The target is an anti-sigma factor antagonist from Streptosporangium. The site is a largely helical surface that mixes hydrophobic side chains with polar and charged ones, and the binder is a nanobody.

Target sequence: MSDIPNNSGFHVRADTRGRCTTLHAAGALDYGSSPLLKEQTDAVLEAMDHPRLVIDLTEVTFCDSTGYGVLMYALTHVRRLAGTLILVGTSAVMRQRLNRLGVGELFDTRSTVEEAINAFPAPG

Starting nanobody: EVQLVESGGGLVQPGGSLRLSCAASGFNISSSVMSWVRQAPGKGLEWVADIVGINDFKYYVDSVKGRFTISRDNAKKSLYLQMNSLRAEDTAVYYCARLDLRSKKPDPYDHRGQGTLVTVSS

A model of the two together, with the target as the first chain:
């Protein structure tokens, strides 16, 4: 049980450290909730050139096709702005599904948010 | 060699429809991120739509949602944009483009075609 109240819906908490924003997602990522993650992603994309975005999926309890779709949206649009997306806390099931969708190798995944923040490329 | 060739543009009245096509060669269209982008006269490039991955996740800029549909036919190596309920604001040169998700170049659309002109005018 997370420390978020039970029966809560999906939610996203944004945390910006320097030039990196982490979106901490919790709950079921599905048709009803994916617009919230997209909205928060769009806010990061609007705020900076060359965005450095972490999506922390550690507390995501379920992810369906629309959930995987919004993760692809995030990758595509971070790259459109010449930025970097790193995923944290992908489950084995999520990684298997991304591989079955043919896109698993496109995502940089790390075990912790700290590891992800340290993995962003140095400014050229 | 990667090639993208757009076609299907033309003059159409407001409220009308057009279907744009893009013939792709030299790469695997089914595993690529393919996009339509457009450039109105005197403006920069505007992203219009993406089709992503083997399962064809589709995304649109808000101004075209509900009116435009991106699709691809992997057997014909073709990308399409069905444009309905066209408005004067849709007037632009439309480009088919491939997005390079691994590139760090300032222009992430490493290949695009010559474009096809869509004019929406009474």
């Amino acid at each position: 049980m997370s420390d978020i109240p039970n029966n809560s819906g999906f939610h996203v908490r944004a945390d910006t450290r320097g030039r990196c924003t982490t979106l901490h997602a919790a709950g079921a990522l599905d048709y009803g909730s994916s617009p919230l993650l997209k909205e928060q992603t769009d806010a990061v994309l609007e705020a900076m050139d060359h965005p450095r975005l972490v999506i922390d999926l550690t507390e995501v309890t379920f992810c369906d096709s629309t959930g995987y779709g919004v993760l692809m949206y995030a990758l595509t649009h971070v790259r459109r702005l010449a930025g970097t997306l790193i995923l944290v806390g992908t489950s084995a099931v999520m990684r298997q599904r991304l591989n079955r969708l043919g896109v698993g190798e496109l995502f940089d995944t790390r075990s912790t948010v700290e590891e992800a923040i340290n993995a962003f490329p140095a400014p050229g | 060699e990667v090639q993208l060739v757009e076609s299907g543009g033309g003059l159409v009245q407001p409220g009308g429809s057009l279907r744009l096509s893009c013939a792709a060669s030299g790469f695997n269209i089914s595993s690529s991120v393919m996009s339509w982008v457009r450039q109105a006269p005197g403006k920069g490039l505007e992203w219009v739509a993406d089709i992503v991955g083997i399962n064809d996740f589709k995304y649109y800029v808000d101004s075209v949602k509900g009116r435009f549909t991106i699709s691809r036919d992997n057997a014909k190596k073709s990308l399409y944009l069905q444009m309905n309920s066209l408005r004067a604001e849709d007037t632009a040169v439309y480009y088919c483009a491939r997005l390079d998700l691994r590139s760090k170049k300032p222009d992430p659309y490493d290949h695009r075609g010559q474009g096809t002109l869509v004019t929406v005018s009474s």

Numbering runs sequentially along each chain, not by an antibody scheme. All structures, and all effects on binding, are computed rather than measured.

## N55T, L101Y, S103Y, Y109Q

What happens when CDR2 takes N55T and CDR3 takes L101Y, S103Y and Y109Q? Predicted binding is greatly reduced. Binder L101 originally rests against target L75, R79 and L106, and the backbone of S103 hydrogen-bonds to target R79, while N55 and Y109 only graze the target. The mutant cannot be placed reliably, so the cause is unclear. The starting design remains the baseline.

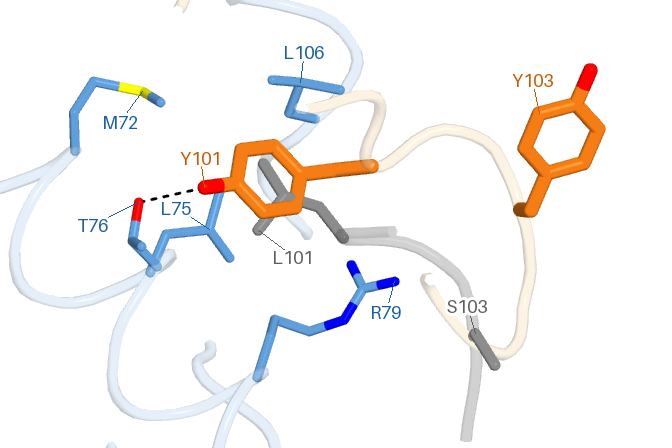
L101Y and S103Y near target L75, R79 and L106, with old side chains gray, new ones orange and target residues blue. Dashes in these pictures mark polar contacts in a single prediction; only those that persist from model to model count as bonds in the text.

## D50L, F57Y, Y59M, P108W

How do D50L, F57Y and Y59M in CDR2 fare with P108W in CDR3? The modelled interaction gets much weaker. In the baseline, D50 hydrogen-bonds to target H77 and Y59 to the backbone of target G69; F57 covers target S65 and G69, and P108 meets target R79 and R80. Leucine and methionine cannot supply those hydrogen bonds, which may matter, but no dependable mutant complex emerges.

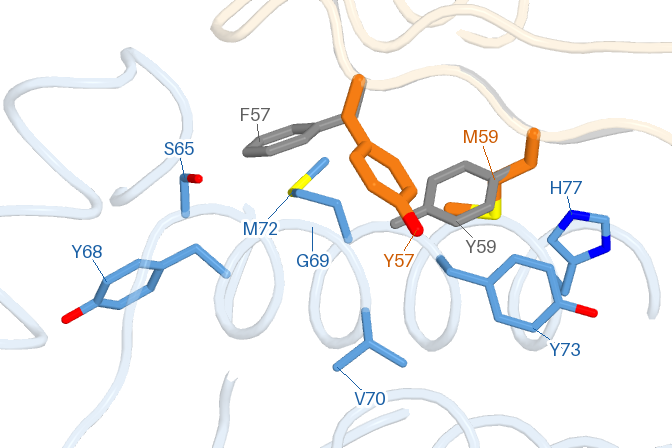
Y59M and F57Y, overlaid on the baseline pose, near target S65, G69 and Y73.

## D50I, V52L, R102E, K104E

What about D50I and V52L in CDR2, plus the CDR3 charge reversals R102E and K104E? The set is predicted to be harmful. Isoleucine cannot reproduce D50's bond to target H77, and leucine adds bulk where V52 meets target M72. Binder R102 and K104 only skim target L106 and R79, respectively. The mutant's placement is too uncertain to assign blame.

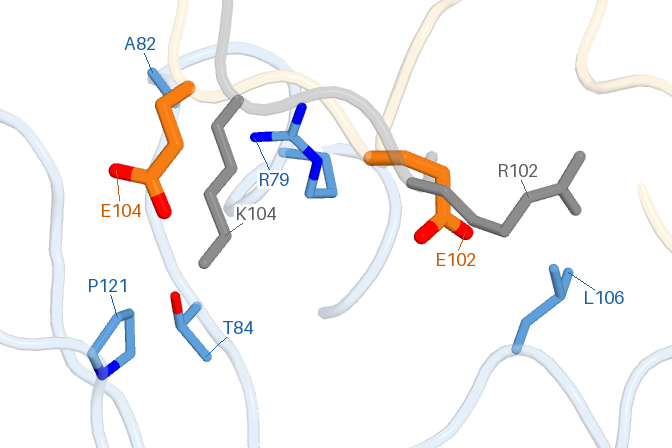
R102E and K104E, overlaid on the baseline pose, near target R79 and L106.

## L99W

What does L99W alone do in CDR3? It reduces predicted binding. The leucine lies against target T76, and the much larger tryptophan may not fit there, although the mutant yields no trustworthy structure to confirm this.

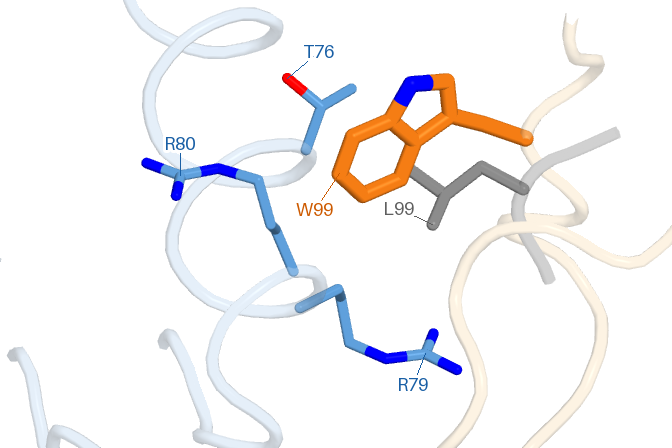
L99W beside target T76, R79 and R80.

## I54L, F57Y, Y59N, R102Y

Where do I54L, F57Y and Y59N in CDR2, with R102Y in CDR3, lead? To a far weaker modelled interaction. Baseline I54 touches the target's L101, F57 its S65 and G69, and Y59 its G69 and Y73, while R102 makes little contact. Reshaping this CDR2 surface may spoil its fit, but the mutant has no clear binding mode to inspect.

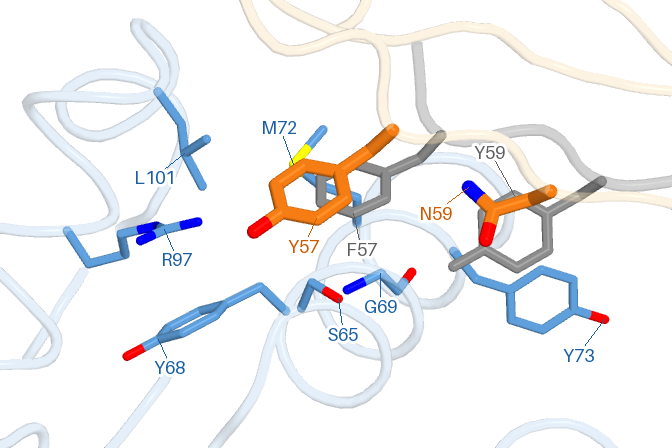
F57Y and Y59N near target S65, G69 and Y73.

## K58T, Y59H, L99F, P108A

What follows from K58T and Y59H in CDR2, with L99F and P108A in CDR3? Predicted binding is greatly improved, and this mutant becomes the baseline.

The nanobody shifts on the site. H59 gives up the tyrosine's bond to target G69, stays against Y73 and hydrogen-bonds to H77. F99 reaches beyond target T76 to R79 and R80, whose long, cationic side chains can suit an aromatic ring. T58 now brushes target K38 and Y73, and A108 loses the proline's contacts.

Elsewhere, binder D50 trades its bond to target H77 for a salt bridge with R80, which also gains a hydrogen bond from binder S35. Better engagement of that arginine plausibly helps, but no single substitution can take the credit.

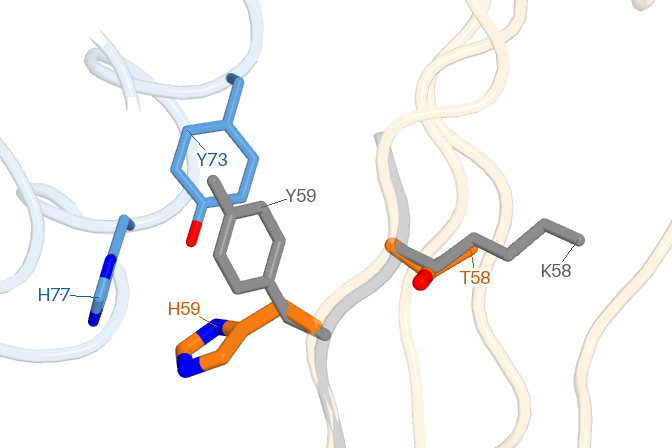
Y59H and K58T near target Y73 and H77, with the old binder overlaid on the new pose.

## N55G, F57Y, H59Y, F99W

How does this baseline respond to N55G, F57Y, H59Y and F99W? Together they are predicted to be strongly deleterious. G55 loses the asparagine's contacts with target T66 and G69, Y59 lacks histidine's hydrogen bond to target H77, and W99 no longer touches target R79. Y57 adds hydrogen bonds to target S34 and the T66 backbone, apparently without making up the difference.

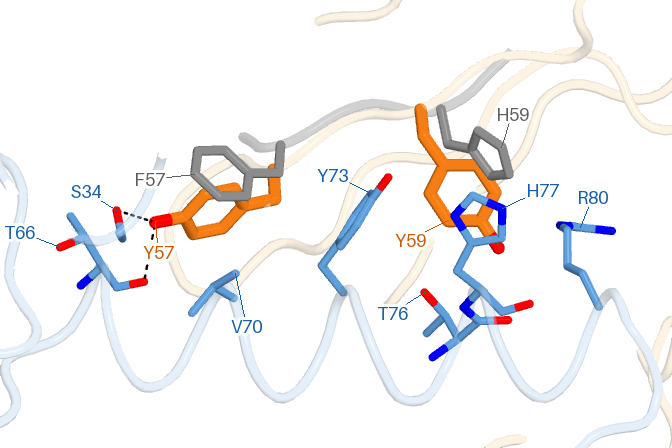
F57Y and H59Y among target S34, T66, Y73 and H77.

## L101D

What if the binder's CDR3 takes L101D? The modelled interaction becomes far weaker. The leucine nestles against target M72, L75 and L106, with its backbone bonded to R79. The mutant binds in a different orientation, with the aspartate hydrogen-bonded to target S65 and close to the similarly negative D64. The hydrophobic patch probably cannot accommodate a charge.

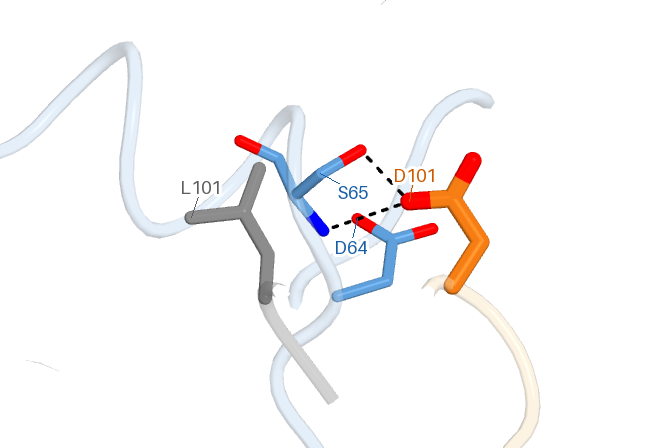
L101D near target D64 and S65, with the old binder overlaid on the new pose.

## F99Y, R102I, D107A, Y109W

How does CDR3 fare with F99Y, R102I, D107A and Y109W? Predicted binding falls sharply. In the baseline, R102 forms a salt bridge with target E105, while target R80 receives a salt bridge from D107, a hydrogen bond from Y109 and contact from F99. Removing those charges may be costly, though the mutant's position is unresolved.

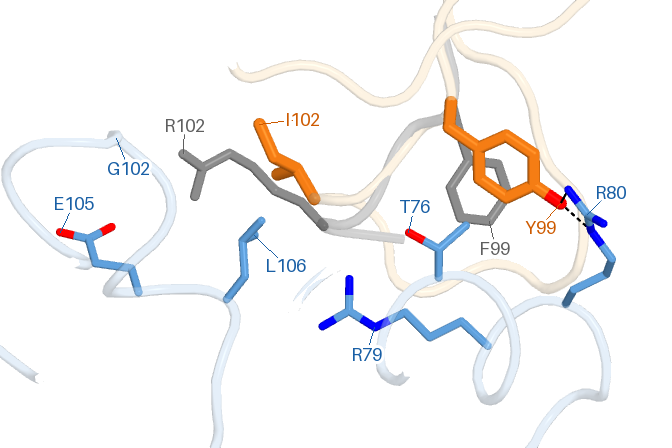
F99Y and R102I near target R79, R80, E105 and L106.

## K104Y

What is the effect of K104Y in CDR3? It is predicted to be very harmful. The lysine scarcely reaches target R79, whereas the tyrosine lies against it. The contacts do not explain this loss.

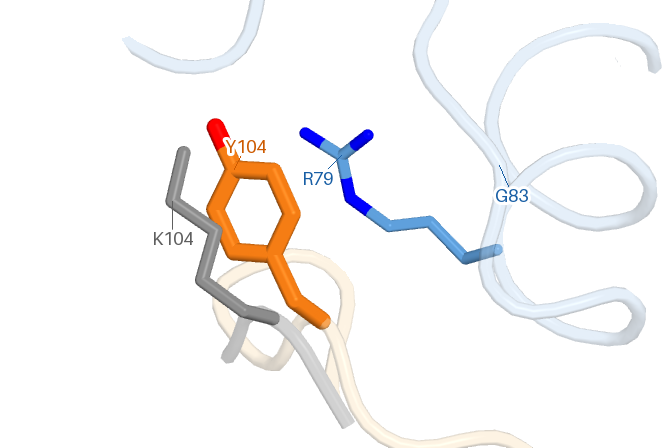
K104Y beside target R79 and G83.

## F57Y, H59Y

What do F57Y and H59Y do by themselves? They greatly reduce predicted binding. F57 sits among target S34, K38, V70 and Y73, and H59 bonds to target H77. With both tyrosines, no convincing complex is found. Tyrosine occupied position 59 at the start, but the shifted pose may prefer the smaller histidine; the pair does not separate the two effects.

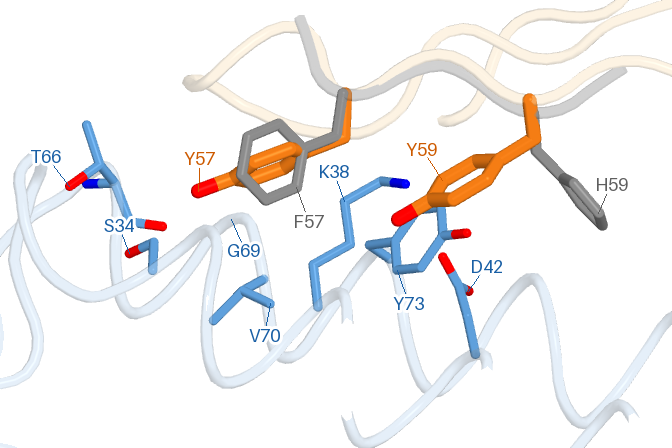
F57Y and H59Y, overlaid on the baseline pose, near target K38, V70 and Y73.

## N55G

And N55G on its own? The modelled interaction gets stronger, and the substitution is carried forward. Glycine gives up the asparagine's hydrogen bond to the target T66 backbone and its contact with T66 and G69, but binder F57 now reaches both residues. A smaller, more flexible residue may let CDR2 settle closer. The gain comes even though binder D107 loses its salt bridge with target R80.

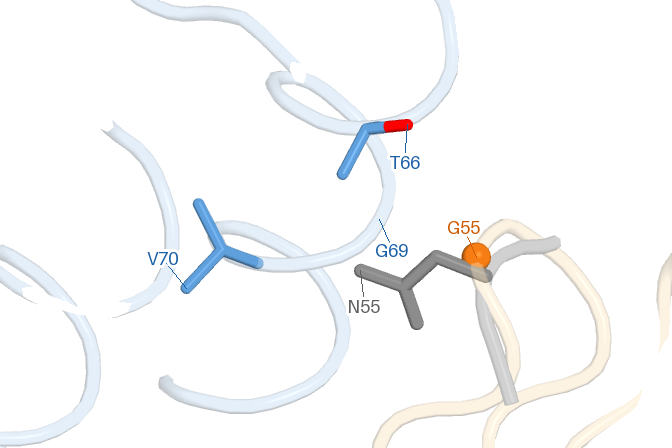
N55G near target T66, G69 and V70.

## S31T, D56G

What comes of S31T in CDR1 with D56G in CDR2? The pair is predicted to be beneficial and joins the baseline. Position 31 grazes target L101 and V103 either way, and position 56 has no lasting contact before or after. Binder K104 gains contact with target R79, while binder L101 leaves target T76. These small changes do not clearly explain the gain.

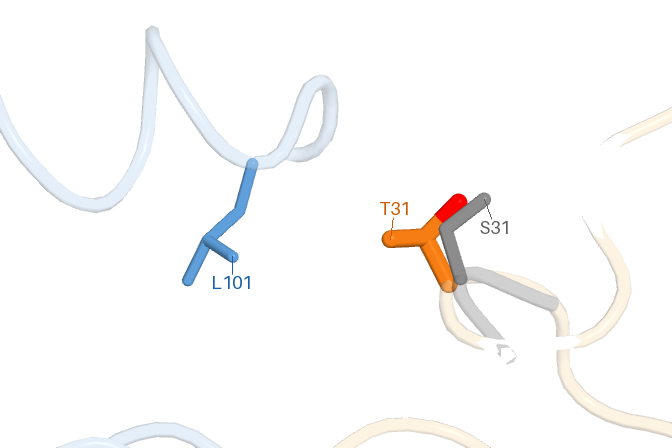
S31T beside target L101.

## R102I, K104D

What if CDR3 sheds positive charge through R102I and K104D? Predicted binding is much reduced. I102 still touches target L106 but cannot keep the salt bridge with E105. D104 might seem a better partner than lysine for positive target R79, yet it makes no stable contact. Binder P106 also loses its backbone hydrogen bond to target R80. The missing salt bridge is a plausible cause, though not an isolated one.

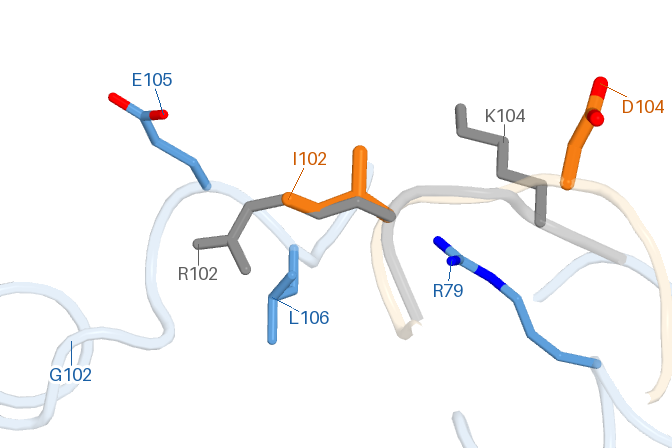
R102I and K104D near target R79, E105 and L106.

## D107L

How does D107L in CDR3 turn out? The modelled interaction weakens greatly. Both side chains only brush target R80, but that arginine loses its hydrogen bond to binder S35 and its salt bridge with binder D50. The aspartate may help indirectly, by keeping the arginine's surroundings negative and well organized.

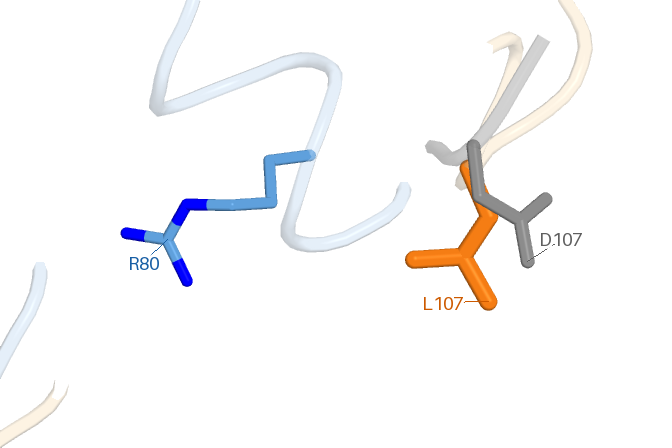
D107L beside target R80.

## What the predictions favor

The best design carries S31T, N55G, D56G, K58T, Y59H, L99F and P108A, and its predicted binding is far stronger than the starting nanobody's.

Final nanobody: EVQLVESGGGLVQPGGSLRLSCAASGFNISTSVMSWVRQAPGKGLEWVADIVGIGGFTHYVDSVKGRFTISRDNAKKSLYLQMNSLRAEDTAVYYCARFDLRSKKPDAYDHRGQGTLVTVSS

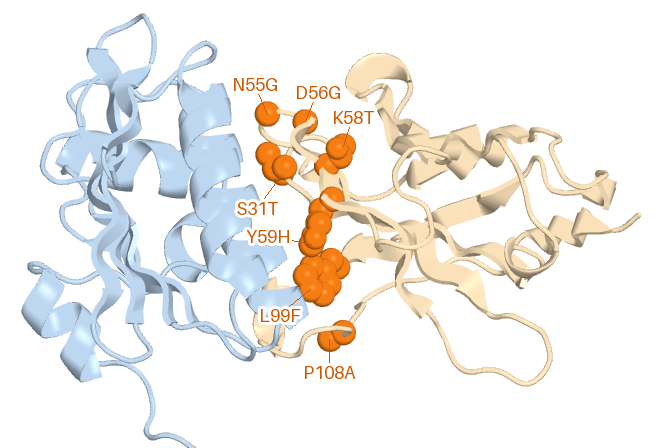
The final complex, with the target pale blue, the binder pale orange and side chains that differ from the start as orange spheres.

The predictions favor a binder that surrounds target R80, with an acid at position 50, hydrogen bonds from S35, Y109 and the P106 backbone, and aromatic contact from W47 and F99. In CDR2, they favor hydrophobic V52, I54 and F57 along the helix bearing target G69 and Y73, histidine at 59 for target H77, and glycine at 55. In CDR3, they favor leucine at 101 against target L75 and L106, arginine at 102 opposite target E105, and keeping K104 and D107 despite their modest contacts.

They argue against aspartate at binder position 101, tyrosine at 104, leucine at 107 and tryptophan at 99. Mutants containing F57Y or lacking R102 also consistently fare poorly, although neither change appears alone.